Mutations in a minibinder designed against a phosphohydrolase

The target was a phosphohydrolase from Pseudomonadota, possibly a single domain of the protein. The starting design was an 86-residue helical minibinder.

Target sequence: MPDIEETKEWVGLLHAGQVDKTGAPYITHVMGVYERLCRLFPEAGIDVRLAALLHDTVEDCDISPDDLRARGYSENTIAIVEAVTIDPSDGFTYQQRMENLAATGPLAAVQVKVCDLMDNSDPVRLAKLPPERAQSLAKRYQRALEVMRKRLSRG

Starting binder sequence: GDDDKDPLGFLKYLIAELKNITTALASGDPKKIKNGKEDAKELAVDAKYLVDMIKDKVAAGFIVDDAPELIEIAKLIEARAKLLAQ

Here is the predicted structure of the unmutated complex.
């Protein structure tokens, strides 16, 4: 099973050349999510910490769940990554996906998604966008965070 | 995420969202309708941003394949999303 440092190296390669909505290297977002998870959920096990690093690989990097399995990641890590992966063709709106995850998803996936939403809604990052876009994204992320936080309060 | 894609990828994401919002608004479920109207407001902003992003890239000298067609489709998405949000 790959460890944290091996996984950091690999996701750095997978996301090489990818930029976020502000033009910053995408690995900065990936590491921000991981660091928030470790800080906010210090008792999160290795599988959850690995999933935070891997959380956009299936969505963005032409990586399948079977590719993660072949690399030696546990079924628990893979399940968390799958639970946080957005497929726009799944017939759900963005908010419906967030509500579905909060309602029935693994607690660990909710923890990863909260960290993802907090990193995406960082005021410094949003301030780099046109004001109307920043306001719309901030509202989208806050609506999603509300349902995730309610789930975290009940376990 | 999907909003980090190149212009064509972003447009494809917006087309998928428009379809899914339309389905939510036709569902008869009050919660899906309420959320769908908010989602439509957000989609209109996203589509307007895509139009502006393509125009800015072209003005800066970048090549955006089929830029006039992408702009036209994004403007149609914006207009449709505004109607759905009412």
């Amino acid at each position: 099973m790959p460890d944290i440092e091996e996984t950091k190296e690999w996701v750095g390669l997978l996301h090489a050349g990818q930029v976020d909505k502000t033009g910053a290297p995408y690995i900065t977002h990936v590491m921000g999510v991981y660091e928030r998870l470790c800080r906010l959920f210090p008792e999160a096990g290795i599988d959850v910490r690995l999933a935070a690093l891997l959380h956009d690989t299936v969505e963005d990097c032409d990586i399948s769940p079977d590719d993660l399995r072949a690399r030696g990641y546990s079924e628990n890590t893979i399940a968390i990554v799958e639970a946080v992966t957005i497929d726009p063709s799944d017939g759900f709106t963005y908010q419906q996906r967030m509500e579905n995850l909060a309602a029935t998803g693994p607690l660990a996936a909710v923890q990863v998604k909260v960290c993802d939403l907090m990193d995406n809604s960082d005021p410094v990052r949003l301030a780099k966008l046109p004001p109307e876009r920043a306001q719309s994204l901030a509202k989208r992320y806050q609506r999603a965070l509300e349902v995730m936080r309610k789930r975290l309060s009940r376990g | 995420g999907d909003d980090d894609k190149d212009p064509l990828g972003f447009l494809k994401y917006l087309i998928a969202e428009l379809k899914n919002i339309t389905t939510a608004l036709a569902s008869g479920d009050p919660k899906k309708i309420k959320n769908g109207k908010e989602d439509a407001k957000e989609l209109a902003v996203d589509a307007k941003y895509l139009v502006d992003m393509i125009k800015d890239k072209v003005a800066a000298g970048f090549i955006v394949d089929d830029a006039p067609e992408l702009i036209e489709i994004a403007k149609l998405i914006e207009a449709r999303a505004k109607l759905l949000a009412q």

The site on the target comprised loops around Lys21, Glu59 and Asp60, a stretch from Pro88 to Glu99, and a helix bearing Arg133, Arg140 and Arg143. The binder faced it with its N-terminal loop and first two helices. All structures and effects came from comparing computational predictions, and none was measured. Each step mutated the running best, initially the starting design.

Step 1 introduced D46S in the binder's second helix, where Asp46 formed salt bridges with the target's Arg133 and Arg140. The mutation was predicted to leave binding about unchanged, and it was not kept. Ser46 hydrogen-bonded to Arg133, suggesting that a small polar group could stand in for the charge.

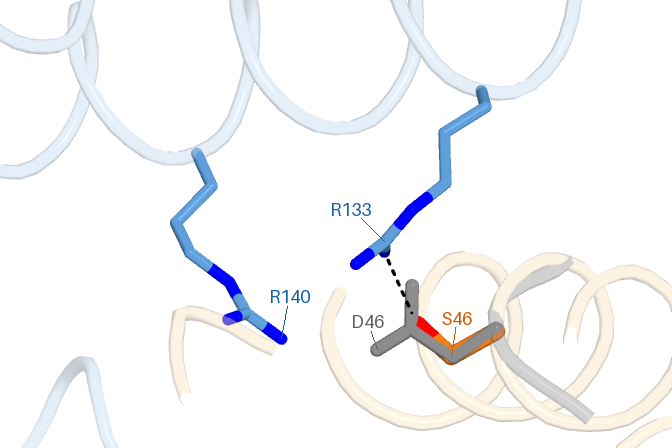
D46S is shown with the old side chain in gray, the new one in orange, and the target's Arg133 and Arg140 in blue. The close-ups each come from a single predicted structure, whose polar contacts are dashed; only those that persist from model to model count as bonds in the text.

Step 2 combined K31H, N35H and Y49D. The binder's Lys31 and Asn35 made a salt bridge and a hydrogen bond, respectively, with the target's Glu99, while Tyr49 rested on the target's Pro130 and Arg133. The model suggested lower affinity, and the set was dropped. The variant could not be placed reliably. Histidine, mostly neutral, may have paired poorly with Glu99, and aspartate offered little packing surface, but these effects could not be separated.

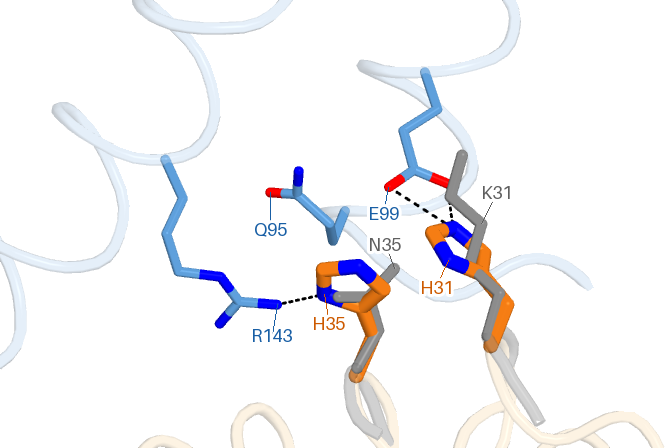
N35H and K31H are shown with the target's Gln95, Glu99 and Arg143.

Step 3 tested D39E. The binder's Asp39 hydrogen-bonded to the target's Thr93 and paired with Arg143. The variant was predicted to bind far better and became the running best. Glu39 gave up the salt bridge but kept the Thr93 bond, packed against Gln95 and hydrogen-bonded to the backbone of Tyr94 and Gln95. The extra methylene probably let the carboxylate settle at the start of that target helix, where exposed backbone amides suit a negative charge.

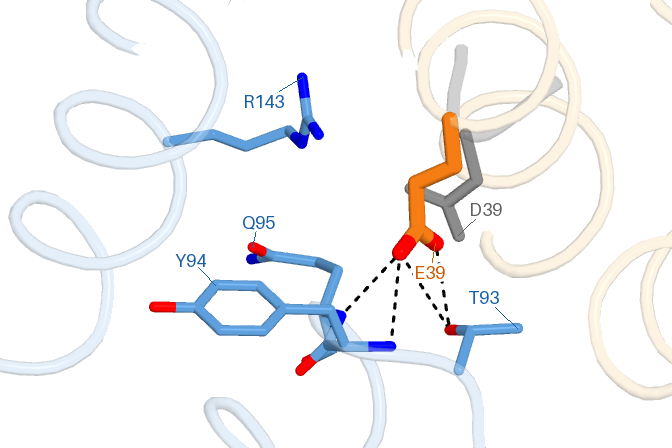
D39E is shown with the target's Thr93, Tyr94, Gln95 and Arg143.

Step 4 combined D3Q, E42A and Y49I. The binder's Asp3 only grazed the target near Lys21 and Arg133, Glu42 bridged to Arg140 and Arg143, and Tyr49 lay on Pro130 and Arg133. Predicted binding was far weaker than for the running best, so none was retained. Ile49 kept the same partners, Gln3 lay against the target's Gln18, Tyr26 and Asp60 as the loop's contacts shifted, and Ala42 merely brushed Ser136. Removing acids from a basic surface was a plausible cause, though no mutation was isolated.

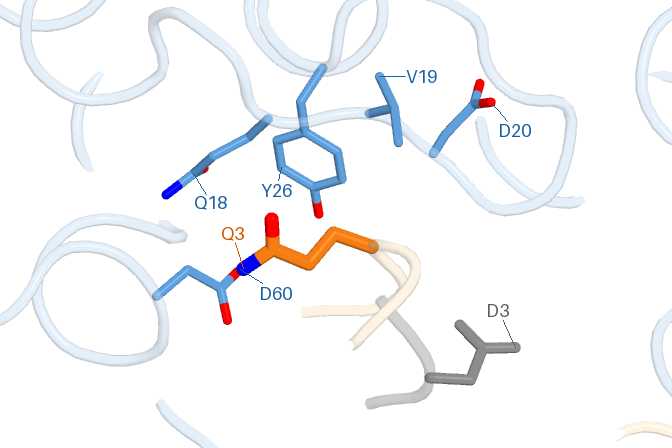
D3Q is shown with the target's Gln18, Tyr26 and Asp60, with the old binder laid onto the new pose.

Step 5 introduced G1S, D2N and Y49W. The backbone of the binder's Gly1 hydrogen-bonded to the target's Tyr26, Asp2 scarcely reached Glu59, and Tyr49 packed as before. Together, the mutations were predicted to make a better binder and were carried forward. Ser1 added a backbone bond to the target's Asp60, Asn2 hydrogen-bonded to Glu59 and packed on Pro88, and Trp49 covered Pro130 and Arg133. The binder's Asp3 also gained a salt bridge to Lys21. Less repulsion from Glu59 and a larger ring could each have contributed.

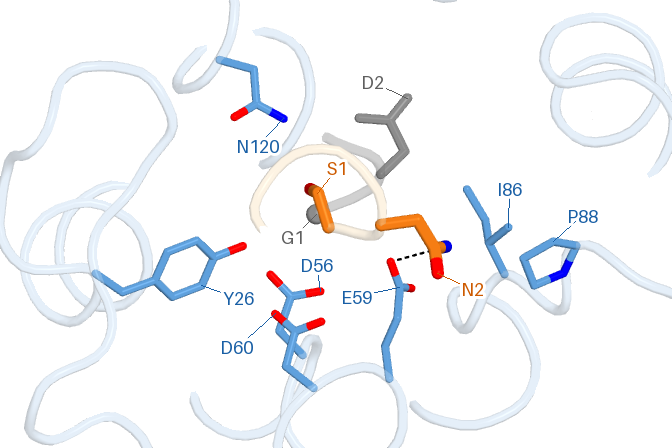
D2N and G1S are shown with the target's Tyr26, Glu59, Asp60 and Pro88.

Step 6 combined D4E, K5G and E38I. The binder's Asp4 packed on the target's Asp20 and Tyr26 and held Lys21 through its charge and a bond to the backbone. Lys5 engaged the target's Glu59 backbone and Asp60, while Glu38 skimmed Arg143. Modelled affinity stayed about where it was, and the running best stood. Glu4 only packed on Lys21, Gly5 and Ile38 made marginal contact, and Asn2 lost its bonds to Glu59. The contacts did not explain why these losses cost so little.

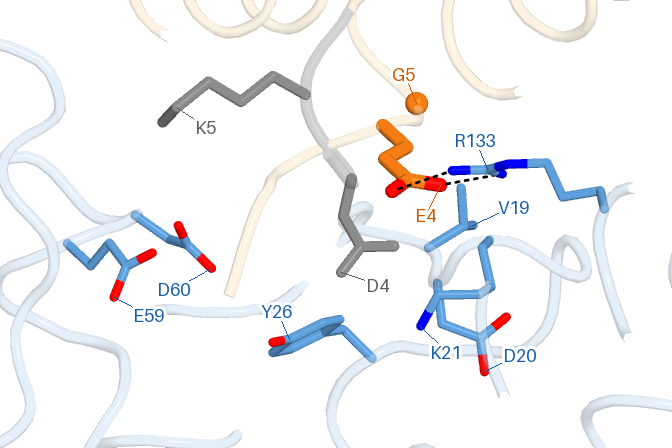
D4E and K5G are shown with the target's Asp20, Lys21, Tyr26, Glu59 and Asp60.

Step 7 paired A16Y with F62E. Ala16, in the binder's first helix, touched the target's Pro88, whereas Phe62 had no stable contact. The variant was expected to bind better and became the running best. Tyr16 spread across Pro88 and Ser89, and Glu62 made no lasting contact either. Aromatic rings pack well on proline, making Tyr16 the likelier contributor, although an indirect effect of Glu62 was not excluded.

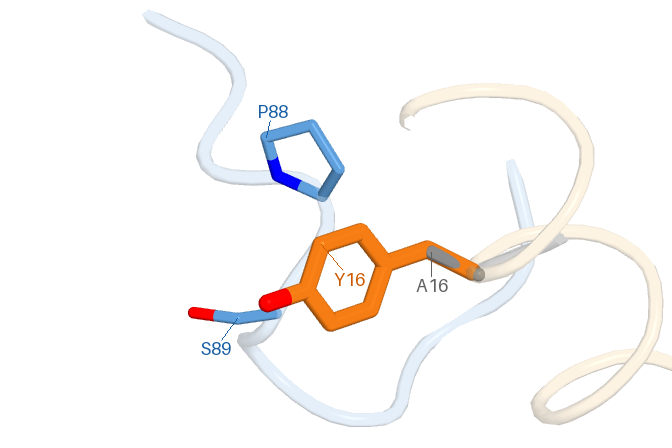
A16Y is shown with the target's Pro88 and Ser89.

Step 8 combined S1P, E39D and E42P. The binder's Ser1 bonded through its backbone to the target's Tyr26 and Asp60, Glu39 engaged Thr93 through Gln95, and Glu42 packed on Arg140 and paired with Arg143. The variant was computed to bind less strongly than the running best and was set aside. Pro1 and Pro42 kept only packing, on Tyr26 and Arg140 respectively. Asp39 retained the hydrogen bonds here and bridged to Arg140, so reach alone could not explain the preference at that position. The prolines may have contributed by removing polar contacts and, at position 42, straining the helix.

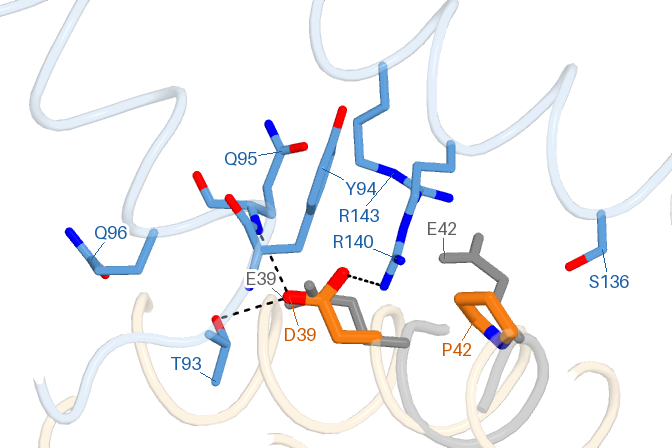
E39D and E42P are shown with the target's Thr93, Tyr94, Gln95, Arg140 and Arg143.

Step 9 paired D4E with A67P. The binder's Asp4 contacted the target's Asp20, Lys21 and Tyr26, while Ala67, in the third helix, had no steady partner. The pair was predicted to leave binding essentially unchanged and was not adopted. Glu4 preserved the interactions with Asp20 and Lys21, and Pro67 stayed off the interface, which probably accounted for the tolerance.

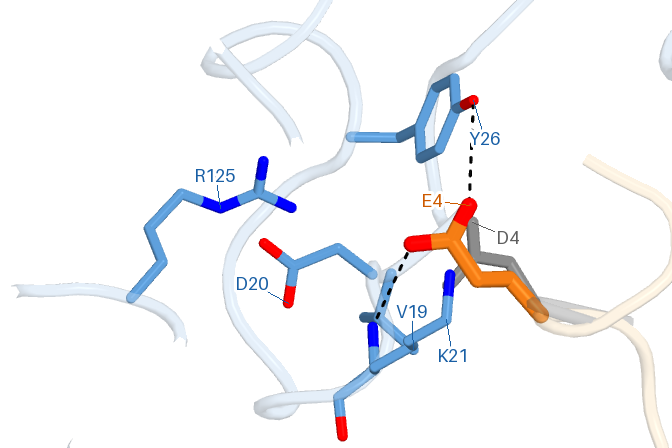
D4E is shown with the target's Val19, Asp20, Lys21 and Tyr26.

Step 10 tested E39F, replacing the binder glutamate that bonded to the target's Thr93 and the Tyr94 and Gln95 backbone. The model suggested far lower affinity, and Glu39 was retained. Phe39 packed on Thr93, Gln95 and Arg143 without hydrogen bonding, and the binder's Lys31 lost its salt bridge to Glu99. Nonpolar bulk apparently could not replace an acceptor for those backbone amides.

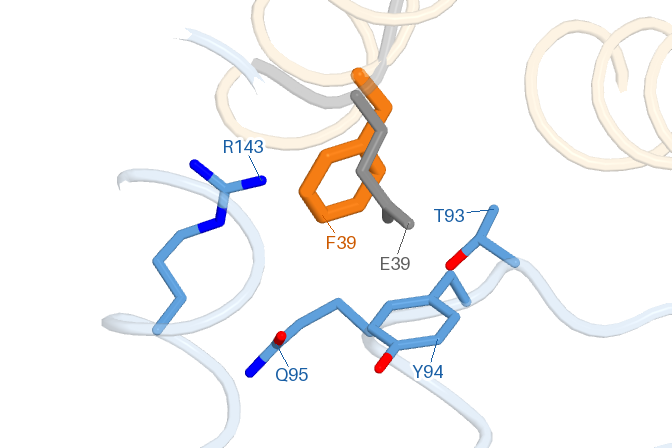
E39F is shown with the target's Thr93, Tyr94, Gln95 and Arg143.

Step 11 combined D4E, P30E and E38I. The binder's Asp4 held the target's Lys21, Pro30 lacked a consistent contact, and Glu38 by then paired with the target's Lys139. Predicted binding was about the same, and the set was not kept. Glu4 maintained the Lys21 interactions, Glu30 found no partner, and Ile38 only grazed Arg143. The Lys139 salt bridge therefore seemed dispensable.

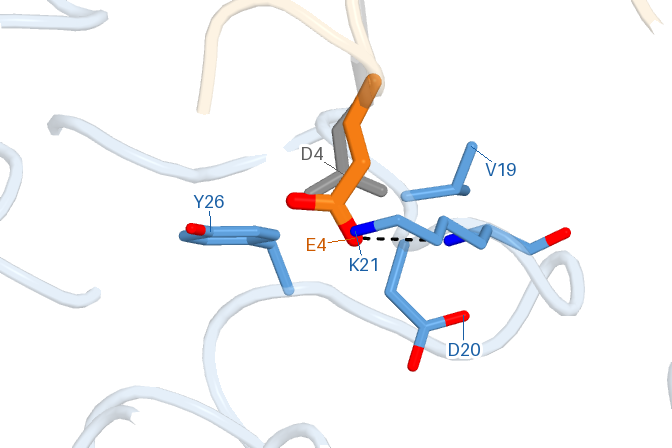
D4E is shown beside the target's Val19, Asp20, Lys21 and Tyr26.

Step 12 tested I33V, at a position in the binder's second helix with no persistent target contact. The variant was expected to bind about as strongly as the running best, which stayed in place. Val33 likewise remained off the interface, where losing a methylene presumably mattered little.

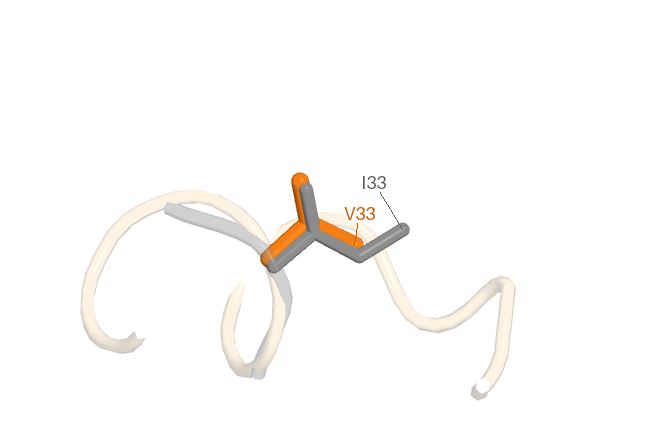
I33V is shown with no target residue close enough to be drawn.

Step 13 introduced D46V, replacing the binder aspartate that bridged to the target's Arg133 and Arg140. The mutation was predicted to make a far poorer binder and was rejected. No dependable binding arrangement emerged. Since serine had been tolerated in the starting design, lost charge was probably not the whole cause. Valine cannot hydrogen-bond to the arginines through its side chain, and its branched shape may also have fitted poorly.

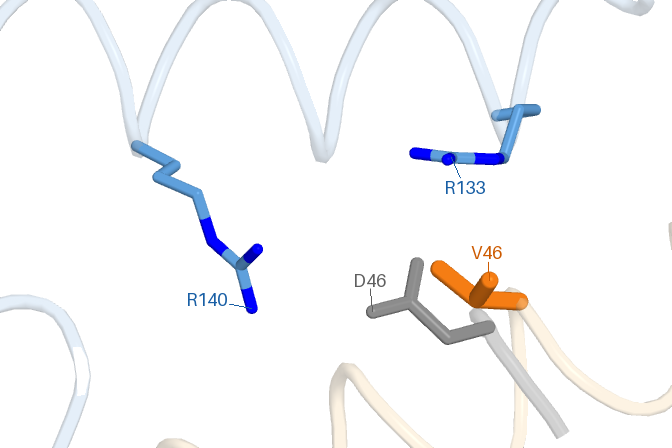
D46V is shown with the target's Arg133 and Arg140.

Step 14 tested D4E alone, at the binder position contacting the target's Asp20, Lys21 and Tyr26. Modelled affinity remained about level, and Asp4 stayed. Glu4 lost the Tyr26 packing but kept the rest, suggesting that the loop accommodated either acid.

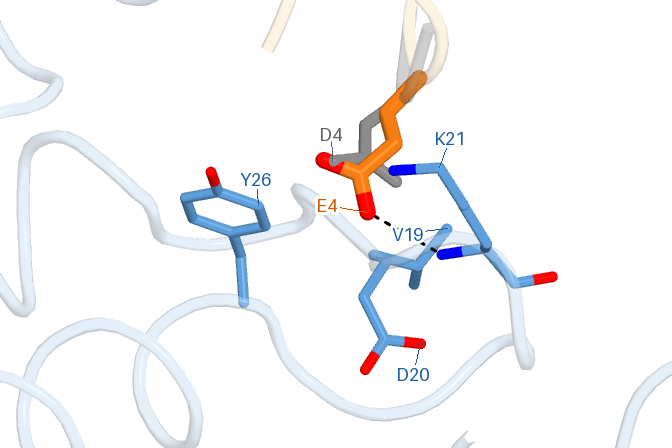
The single mutation D4E is shown with the target's Val19, Asp20, Lys21 and Tyr26.

Step 15 paired Y13I with E42A. The binder's Tyr13 lay on the target's Pro88, and Glu42 engaged Arg140 and Arg143. The variant was computed to bind worse and was discarded. Ile13 hardly reached Pro88, and Ala42 only skimmed Ser136 and Arg140. Either the lost ring packing or the lost salt bridge could have been responsible.

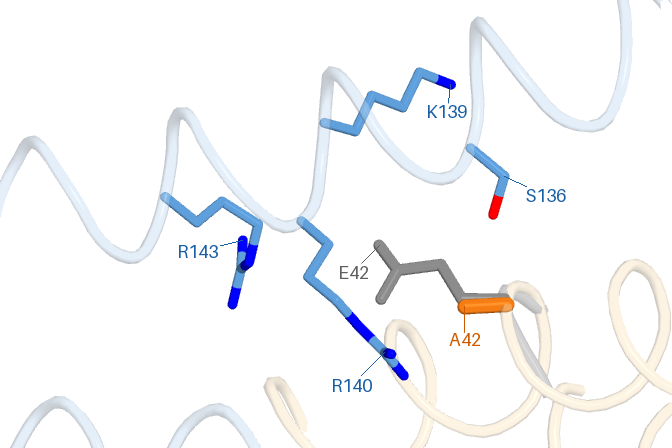
E42A is shown with the target's Ser136, Lys139, Arg140 and Arg143.

Step 16 combined D3M and D46W. The binder's Asp3 by then formed salt bridges with the target's Lys21, Arg133 and Arg140, sharing the arginines with Asp46. Predicted binding was far weaker than for the running best, and neither mutation was kept. The model could not dock the variant with confidence. Hydrophobic side chains probably left this basic cluster without partners, and tryptophan may have crowded it, but their separate effects were unknown.

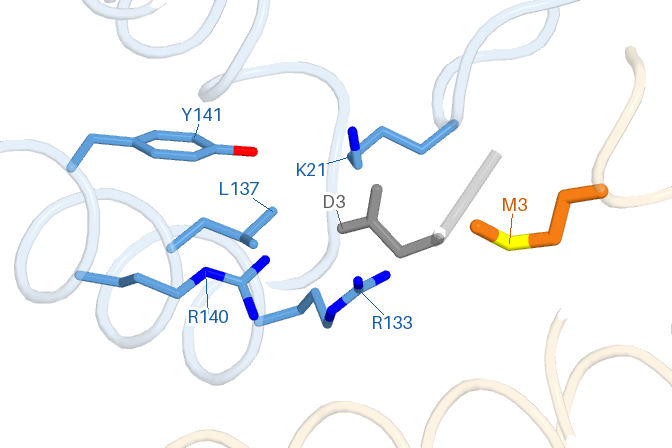
D3M is shown with the target's Lys21, Arg133 and Arg140, with the variant laid onto the earlier design's pose.

Step 17 tested E39T, replacing the binder glutamate bonded to the target's Thr93, Tyr94 and Gln95. The mutation was predicted to leave a far poorer binder and was dropped. Thr39 made only glancing contact with Thr93, Gln95 and Arg143, and the binder's Lys31 again lost Glu99. A short, neutral polar group apparently could not substitute for the carboxylate.

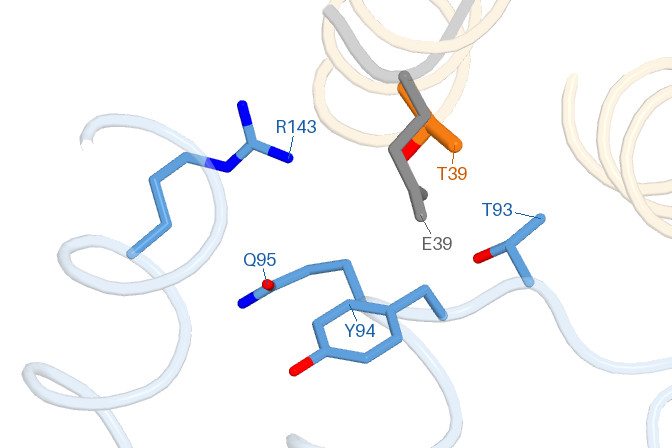
E39T is shown with the target's Thr93, Tyr94, Gln95 and Arg143.

The best design overall came from step 7 and carried G1S, D2N, A16Y, D39E, Y49W and F62E. It was predicted to bind far better than the starting design, with a confidently modelled interface in which Trp49 packed on the target's Lys21 and Arg133.

Final binder sequence: SNDDKDPLGFLKYLIYELKNITTALASGDPKKIKNGKEEAKELAVDAKWLVDMIKDKVAAGEIVDDAPELIEIAKLIEARAKLLAQ

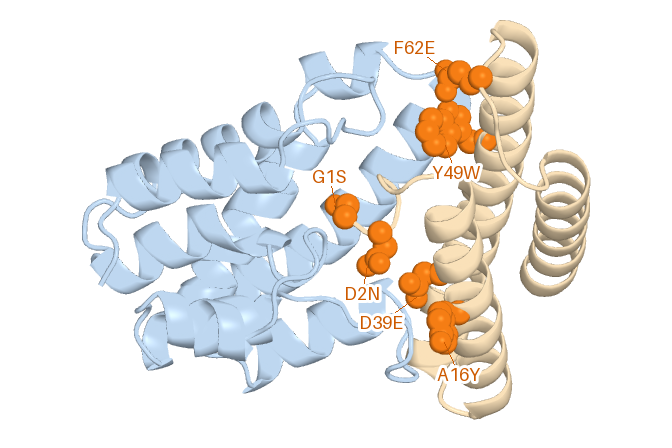
The final complex is shown with the target in pale blue, the binder in pale orange, and side chains differing from the start as orange spheres.

The predictions most clearly favored glutamate at binder position 39, facing the target's Thr93 and the backbone of Tyr94 and Gln95. Aspartate did less well there, and phenylalanine and threonine did far worse. They also favored aspartate or a small hydrogen-bonding residue at position 46, beside the target's Arg133 and Arg140. Evidence from combined mutations supported acids at binder positions 3 and 42 for the same basic surface, aromatic rings at 13 and 16 over the target's Pro88, tryptophan at 49, and a neutral polar residue at 2 beside the target's Glu59. The binder's Lys31 and Asn35 appeared worth keeping opposite the target's Glu99, and its Asn20, which bonded to the target's Pro88 and Phe92 backbone, was never varied. Binder positions 4, 33 and 38 tolerated the substitutions tried. Above all, the predictions argued against replacing the acids at positions 39 and 46 with hydrophobic side chains.